Swapping side chains on a minibinder for an actinomycete ATPase

The binder covers a largely helical surface of an ATPase family protein from Actinomycetes, where exposed leucines lie among small, polar and charged residues. The target sequence may represent just one domain of the protein.

Target sequence: MELRYLSEPDEASMLRRRLDRGSAEPRVNQVVDAHDLLAMRESVEQVSVHDDVLHYVVSLANATRHHPQVAVGASPRAELDLVQLSRARALLLGRDYVIPEDVKALATPAMAHRITLRPEMWVRKIQGSDVIEELLRRVPVPRARGTAQ

Starting binder, 94 residues: DESEEEVKKKLEKIREKAAKAIRKFDKAKAEGKLDEEKEKEFAKIGEKLAKEVFKVRKVSKEEADKIIDLLNSSGSPSKAFGNYLMVIVNFLPQ

Folding the sequences together gives this model.
């Protein structure tokens, strides 16, 4: 079975829907998976993520999927993890909203191990982190801020 | 036992410590000083802060140890640090 990626707008919509669904039953003693722990927090769910930031996360993941040195790019699961880590970072730093800097700070640790490089890159000693750091320089960072009424 | 206000005050202090650790982590990374040994130091800081939160929230020793073992086996020390911060957030007041 071949994995089919959604378009970026469709993928961002799916990511938004997963964020809005949140944790159904946060029960610490029944959660043994690190991802389930990361998804359980109601306060993190209240940290806002503007659609431009969601599209930025999707653009980063999509760029890994199309990078010539990458055999298998980051999955939608890596996108969700990056967003949730960004929300936790924002909260700990005293904000109730994510900024692009949160995403940039966490992209490498969240995604570098979620991509598989082409075998010839191993000979050249290129690592997943090198790819992610290159993409952070190339993928446009959202700068648009609508004027409030 | 402890009042709601005392609990919230303790949790806010832990949040401040976590923020300080994040800023130190970011600085070390920006200066190119985040080697494996330094990453392990940050992972231990994350673990310590999580234990403080577990104590304030009266998480049982059995459950706390289970979470710590899970997060310490999660791969790289930098990933463990991030995961500990996420755990801490789960216990902060609204």
């Amino acid at each position: 079975m071949e994995l089919r990626y959604l378009s970026e707008p469709d993928e961002a919509s799916m990511l938004r829907r997963r964020l809005d669904r949140g944790s159904a039953e946060p029960r610490v003693n029944q959660v043994v998976d690190a991802h389930d722990l990361l998804a359980m927090r109601e306060s993190v769910e209240q940290v806002s993520v503007h659609d431009d930031v969601l599209h930025y996360v999707v653009s980063l993941a999509n760029a890994t999927r199309h990078h010539p040195q990458v055999a298998v790019g980051a999955s939608p699961r890596a996108e969700l993890d990056l967003v949730q880590l960004s929300r936790a970072r924002a909260l700990l730093l005293g904000r109730d909203y994510v900024i692009p800097e949160d995403v940039k700070a966490l992209a490498t640790p969240a995604m570098a191990h979620r991509i598989t490089l082409r075998p010839e890159m191993w000979v050249r000693k290129i690592q997943g982190s090198d790819v992610i750091e290159e993409l952070l320089r190339r993928v446009p960072v959202p700068r648009a801020r609508g004027t409030a009424q | 036992d402890e009042s709601e206000e005392e609990v919230k005050k303790k949790l806010e202090k832990i949040r401040e410590k976590a923020a300080k650790a994040i800023r130190k982590f970011d600085k070390a990374k920006a200066e190119g000083k985040l080697d494996e040994e330094k990453e392990k130091e940050f992972a231990k800081i994350g673990e310590k802060l999580a234990k403080e939160v577990f104590k304030v929230r009266k998480v049982s020793k059995e459950e706390a140890d289970k979470i710590i073992d899970l997060l310490n086996s999660s791969g790289s020390p930098s990933k463990a640090f991030g995961n500990y911060l996420m755990v801490i957030v789960n216990f902060l007041p609204q």

At the outset, the binder's first helix lies against target L92 and L93, with a salt bridge from binder D26 to target R89. Its third helix reaches target V28, D33 and L37, while its fourth spans target L37, L38, M40, L85, A88 and L92.

All structures and binding effects here are computed estimates that no experiment has tested. Each mutant is made from, and compared with, the best design so far, called the template. Swaps always name binder residues.

1. Binder A19, in the first helix, rests against target L93. Is the A19D mutant a worse binder than the template? Prediction: Yes, it binds far worse, and no reliable bound arrangement emerges. The likely reason is that aspartate puts a charge against a leucine, which cannot replace the water that a carboxylate gives up on burial.

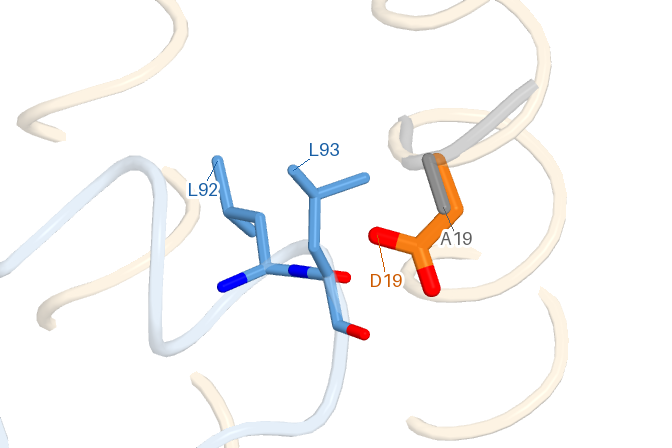
A19D near target L92 and L93, with the mutant laid onto the template's pose; the old side chain is gray, the new one orange and target residues blue. Throughout, dashed lines are the polar contacts of just the one model drawn; the text counts only contacts that most of the models share.

2. In the fourth helix, binder V89 contacts target A88 and L92, while binder N90 touches target M40 and hydrogen-bonds to the backbone of L37. Does V89F+N90L weaken or strengthen binding? Prediction: It weakens binding greatly, leaving the binder's placement uncertain. Phenylalanine may be too large for the space, and leucine cannot make asparagine's side-chain hydrogen bond. Either could be responsible.

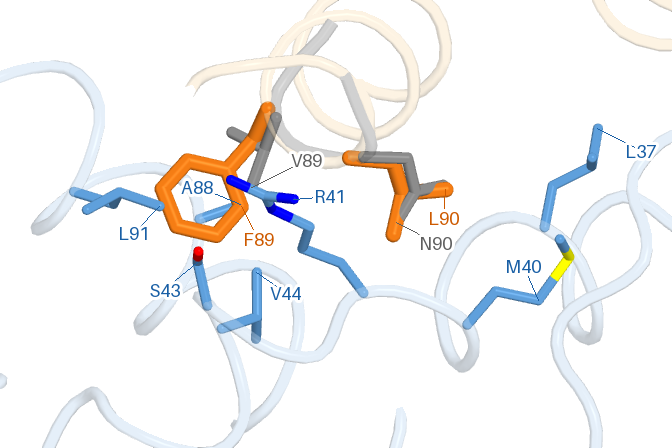
V89F+N90L laid onto the template's pose, with target L37, M40, A88 and L91 among the residues drawn.

3. Binder A18, in the first helix, grazes target L92, and binder L70, in the third, sits against target D33. Does A18G+L70I retain, exceed or fall short of the template's binding? Prediction: It retains it. G18 has no consistent contact, and I70 still meets D33. Elsewhere, binder K29 gains a hydrogen bond to the backbone of target K104, and binder S78 and K79 reach target P109, without a net benefit. Both swaps seem mild enough to be tolerated, but neither is carried forward.

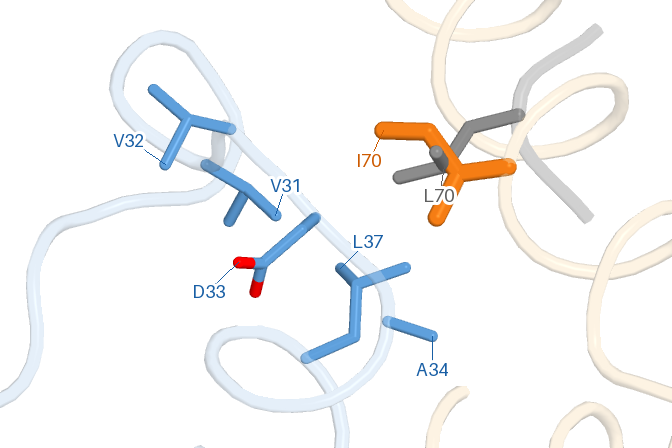
L70I beside target D33, A34 and L37.

4. Binder V89 lies against target A88 and L92. Does V89A make a worse binder than the template? Prediction: No, it binds better. Alanine keeps both partners, while binder A18 and I88 settle against target L92 and binder M86 reaches target V44. A smaller side chain probably lets the neighbors approach more closely, and alanine also suits a helix better than branched valine does. This mutant becomes the template.

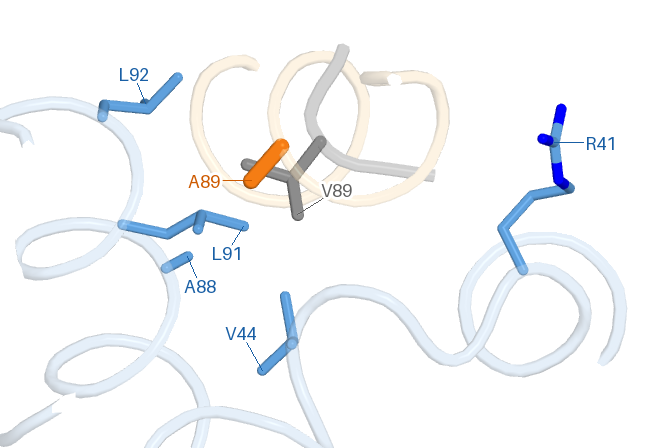
V89A among target V44, A88, L91 and L92.

5. Binder G82, in the fourth helix, only brushes target L85, and binder P93, in the terminal loop, has no lasting contact. Does G82L+P93S weaken or strengthen binding? Prediction: It strengthens binding greatly. L82 nestles against target L85, L106 and P109, S93 meets target S43, and binder K29 hydrogen-bonds to the backbone of target A105. Some contacts disappear, including binder I88 with target L92 and binder N90 with target V44. Leucine plausibly fills a hydrophobic space that glycine left empty, while serine may free the tail, but their contributions cannot be separated. Both swaps enter the template.

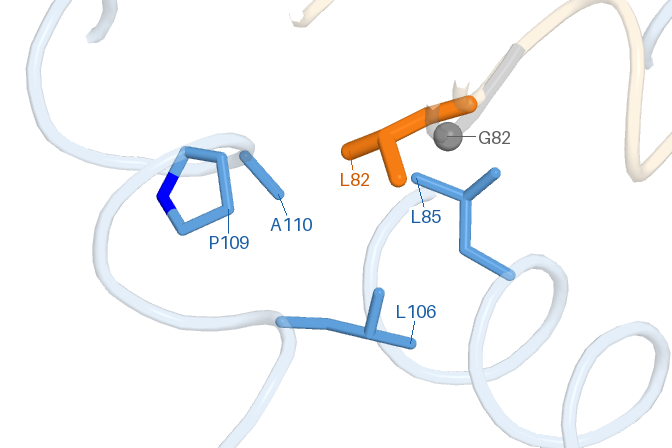
G82L with target L85, L106, P109 and A110.

6. Binder E2, in the opening loop, makes no consistent contact with the target. Does E2D retain, exceed or fall short of the template's binding? Prediction: It retains it. D2 is also out of contact, so shortening the side chain while keeping its charge presumably changes little. The template keeps E2.

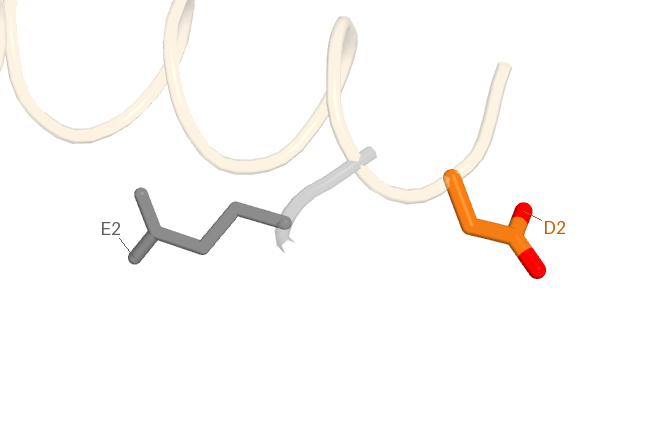
E2D with the old binder laid onto the new pose and no target residue near enough to draw.

7. In the fourth helix, binder K79 touches target H113 and sits near the like charge of R114. Binder N90 now rests on target M40 and hydrogen-bonds to its backbone, while its own backbone bonds to target S43. Is K79L+N90S a worse binder than the template? Prediction: No, it binds better. L79 only skims target H35, P109 and A110, while S90 lies against target R41 and keeps the S43 bond. Binder L70, V87 and F91 gain contacts with target A34, L38 and R41, respectively. Relief of charge repulsion, a better fit at position 90, or both could explain the gain. The pair joins the template.

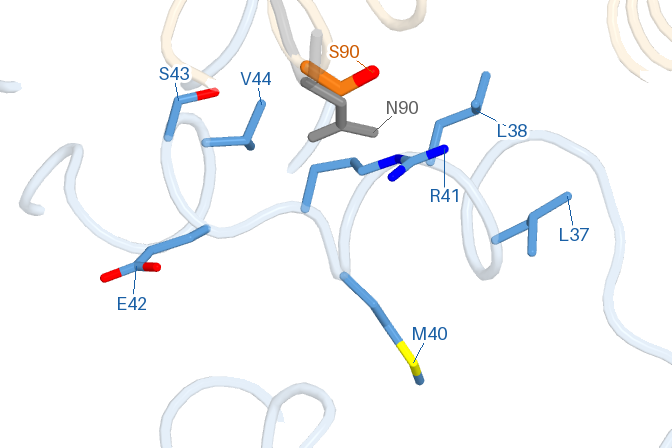
N90S beside target M40, R41 and S43.

8. Binder I22, in the first helix, presses against target L92 and L93. Binder N83, in the fourth, touches and hydrogen-bonds to target H35. Does I22S+N83K weaken or strengthen binding? Prediction: It weakens binding greatly, and the modeled complex is no longer dependable. Serine would strip hydrophobic cover from the leucines, and a long, charged lysine may fit poorly beside the histidine. The loss cannot be assigned to either alone.

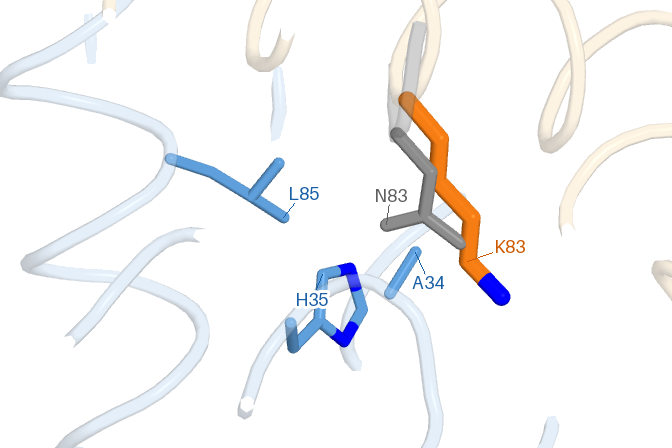
N83K near target A34, H35 and L85.

9. Binder R15, in the first helix, lies along target L92 and hydrogen-bonds to its backbone. Does R15L retain, exceed or fall short of the template's binding? Prediction: It falls short. Leucine still touches target L92, but the hydrogen bond is gone, as is the contact of binder L92 with target L91. The target's helix ends here, leaving backbone carbonyls available, so the site probably rewards a hydrogen-bond donor as well as nonpolar contact.

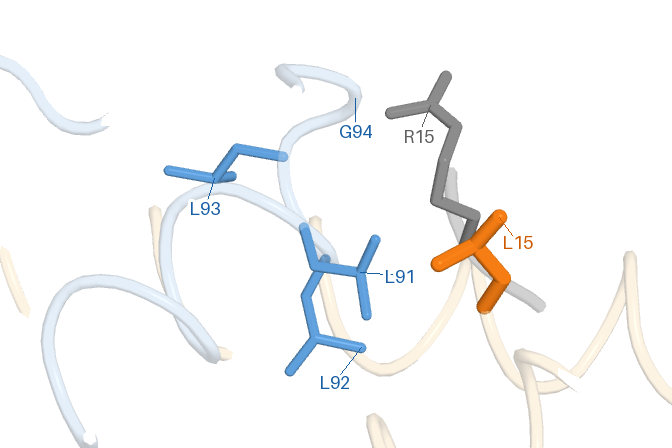
R15L beside target L91, L92, L93 and G94.

10. Binder L82 contacts target L85, L106 and P109, while binder S90 touches target R41 and bonds through its backbone to S43. Does L82I+S90W make a worse binder than the template? Prediction: Yes, it binds worse. I82 keeps the same partners, but W90 moves to target M40 and the binder shifts. Binder L70 leaves target A34, and binder M86 and V87 leave target L38. Tryptophan's bulk may force the movement, although isoleucine's different branching could also carry a cost.

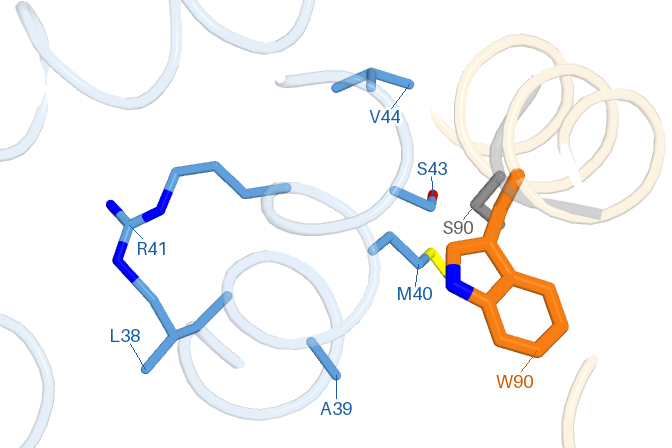
S90W among target L38, M40, R41 and S43.

11. In the first helix, binder A18 sits against target L92, and binder R23 just reaches target L93. Does A18R+R23Q weaken or strengthen binding? Prediction: It weakens binding greatly, with no trustworthy docking position. A large, charged arginine may not fit where alanine meets the leucine, whereas glycine was tolerated there in mutant 3. An effect of R23Q cannot be excluded.

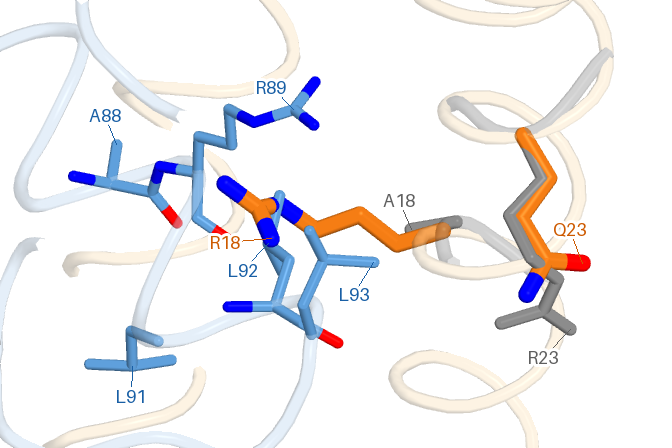
A18R+R23Q laid onto the template's pose, near target R89, L92 and L93.

12. Binder S90 rests on target R41, with a backbone hydrogen bond to S43. Does S90T retain, exceed or fall short of the template's binding? Prediction: It retains it. T90 turns to target M40, the binder shifts, and the same contacts with target A34 and L38 are lost as in mutant 10. Here binder A19 gains target L93 and binder F91 gains target M40, which may compensate. Those losses alone therefore seem insufficient to explain mutant 10. The template keeps S90.

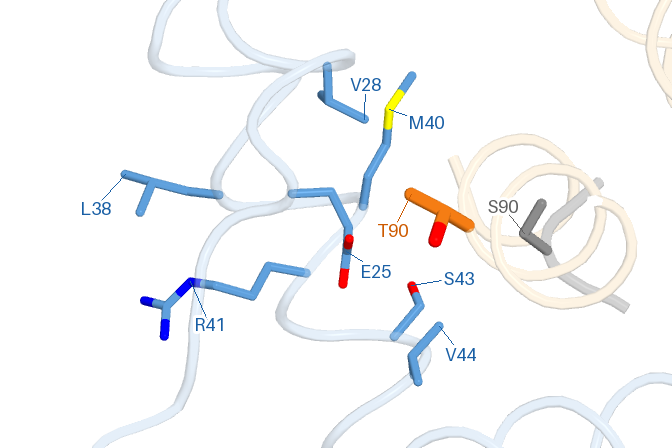
S90T beside target L38, M40, R41 and S43.

13. Binder L82 lies against target L85, L106 and P109. Binder A89 touches target A88 and L92, and its backbone bonds to S43. Is L82A+A89R a worse binder than the template? Prediction: Yes, it binds worse. A82 reaches only target L85, and the new arginine contacts target A88 and L91. Binder L79 gains target P109, but binder K29 loses its bond to target A105, and binder S90 loses target R41 and S43. The pair probably underfills one site while crowding the other, in unknown proportions.

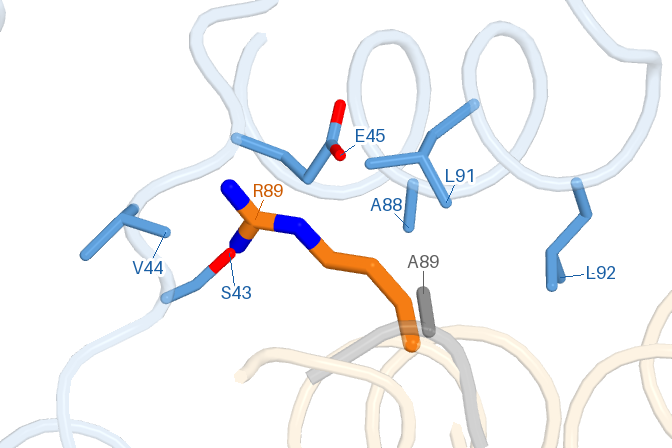
A89R among target S43, V44, A88 and L91.

14. Binder A89 meets target A88, L92 and S43, while binder Q94, at the chain's end, has no stable partner. Does A89F+Q94E weaken or strengthen binding? Prediction: It weakens binding greatly. F89 contacts target V44, A88 and L91 but loses target L92 and the S43 bond, and binder L92 leaves target L91. E94 forms a salt bridge with target R41, which does not rescue the mutant. Crowding at 89 would fit mutants 2, 4 and 13 too, though no large residue is tried there alone.

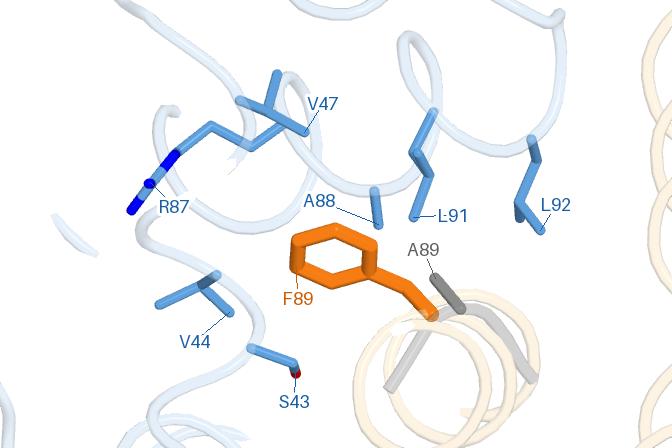
A89F with target V44, A88, L91 and L92.

15. Binder E63, in the third helix, forms a salt bridge with target R41, and binder F91, in the fourth, lies against the same arginine. Does E63D+F91Y retain, exceed or fall short of the template's binding? Prediction: It retains it. The shorter D63 loses contact, while Y91 stays against R41 and adds a hydrogen bond. The changes may cancel, or both interactions may be worth little. Neither swap is kept.

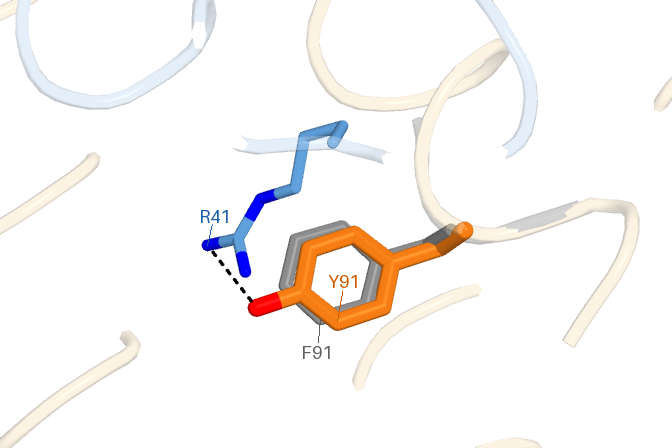
F91Y beside target R41.

16. Binder F91 rests its ring on target R41. Does F91L make a worse binder than the template? Prediction: No, it binds about the same. The leucine has no steady partner, binder M86 leaves target L38, and binder A89 loses its bond to target S43. The contacts do not explain the unchanged result, but the ring appears dispensable. F91 stays in the template.

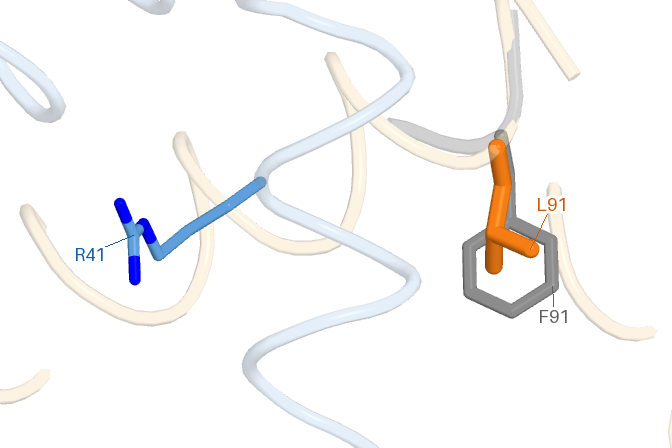
F91L near target R41.

17. Binder R15 touches target L92 and hydrogen-bonds to its backbone, while binder L79 lightly brushes target H35, P109 and A110. Does R15D+L79F weaken or strengthen binding? Prediction: It weakens binding greatly. D15 scarcely reaches target L92, and F79 lies against target L85, A110 and H113. Binder S90 gains a bond to the backbone of target M40, but binder A18, L70 and V87 lose target L92, A34 and L38, respectively. Like leucine in mutant 9, aspartate cannot donate arginine's hydrogen bond, and its charge may be unwelcome near the carbonyls. Phenylalanine may add to the damage.

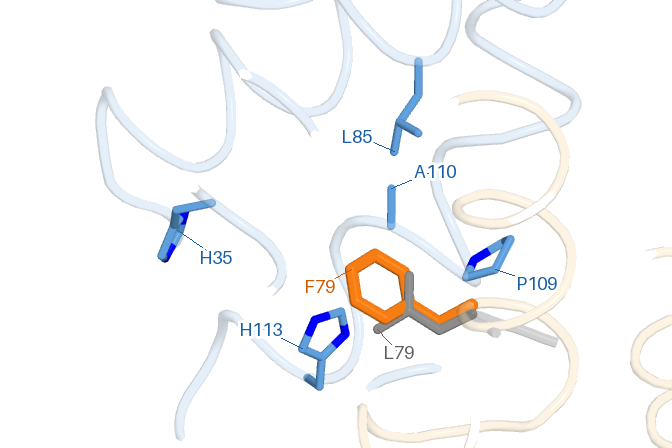
L79F among target L85, P109, A110 and H113.

18. Binder I67, in the third helix, now has no regular contact, and binder N83 touches and hydrogen-bonds to target H35. Does I67F+N83L retain, exceed or fall short of the template's binding? Prediction: It falls short. F67 reaches target L37, and L83 remains against H35 without the hydrogen bond. Losing that bond is a plausible cause, consistent with mutant 8, but position 83 is never changed alone.

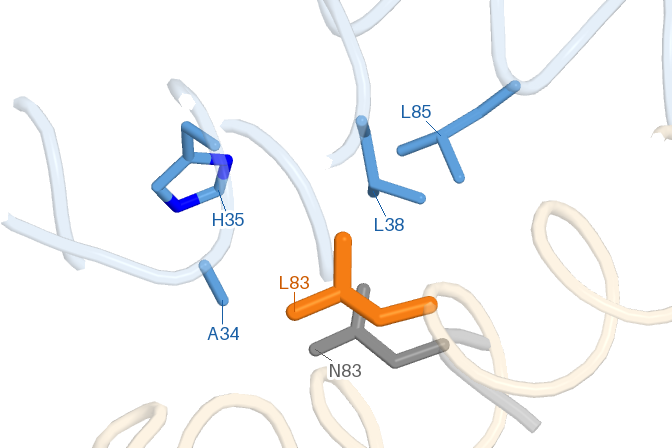
N83L beside target A34, H35, L38 and L85.

The best design is mutant 7, which carries K79L+G82L+V89A+N90S+P93S. It has a confidently modeled interface and is predicted to bind far better than the starting binder.

Final sequence: DESEEEVKKKLEKIREKAAKAIRKFDKAKAEGKLDEEKEKEFAKIGEKLAKEVFKVRKVSKEEADKIIDLLNSSGSPSLAFLNYLMVIASFLSQ

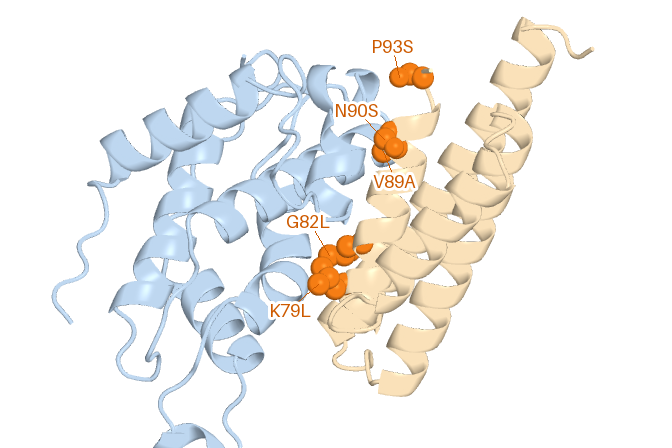
The final complex, with the target pale blue, the binder pale orange and side chains that differ from the start shown as orange spheres.

What does this target want from a binder? The predictions favor nonpolar cover for target L92 and L93, supplied by a small residue at binder 18, alanine at 19 and isoleucine at 22. Beside them, they favor arginine at 15, which can bond to the backbone of target L92. Along the fourth helix, they favor leucine at 82 against target L85, L106 and P109, asparagine at 83 beside target H35, and a side chain as small as alanine at 89 against target A88 and L92. Binder M86 and the salt bridge from binder D26 to target R89 persist in the final model, but neither is tested by a swap.

Serine or threonine suits binder 90, and position 91 is tolerant. Leucine at 79 and serine at 93 belong to pairs with better predicted binding, though their individual value is unknown. The clearest things to avoid are aspartate at 19 and loss of the hydrogen-bond donor at 15. Paired swaps also argue against bulk at 18, 89 or 90, shrinking 22 or 82, and replacing the asparagine at 83.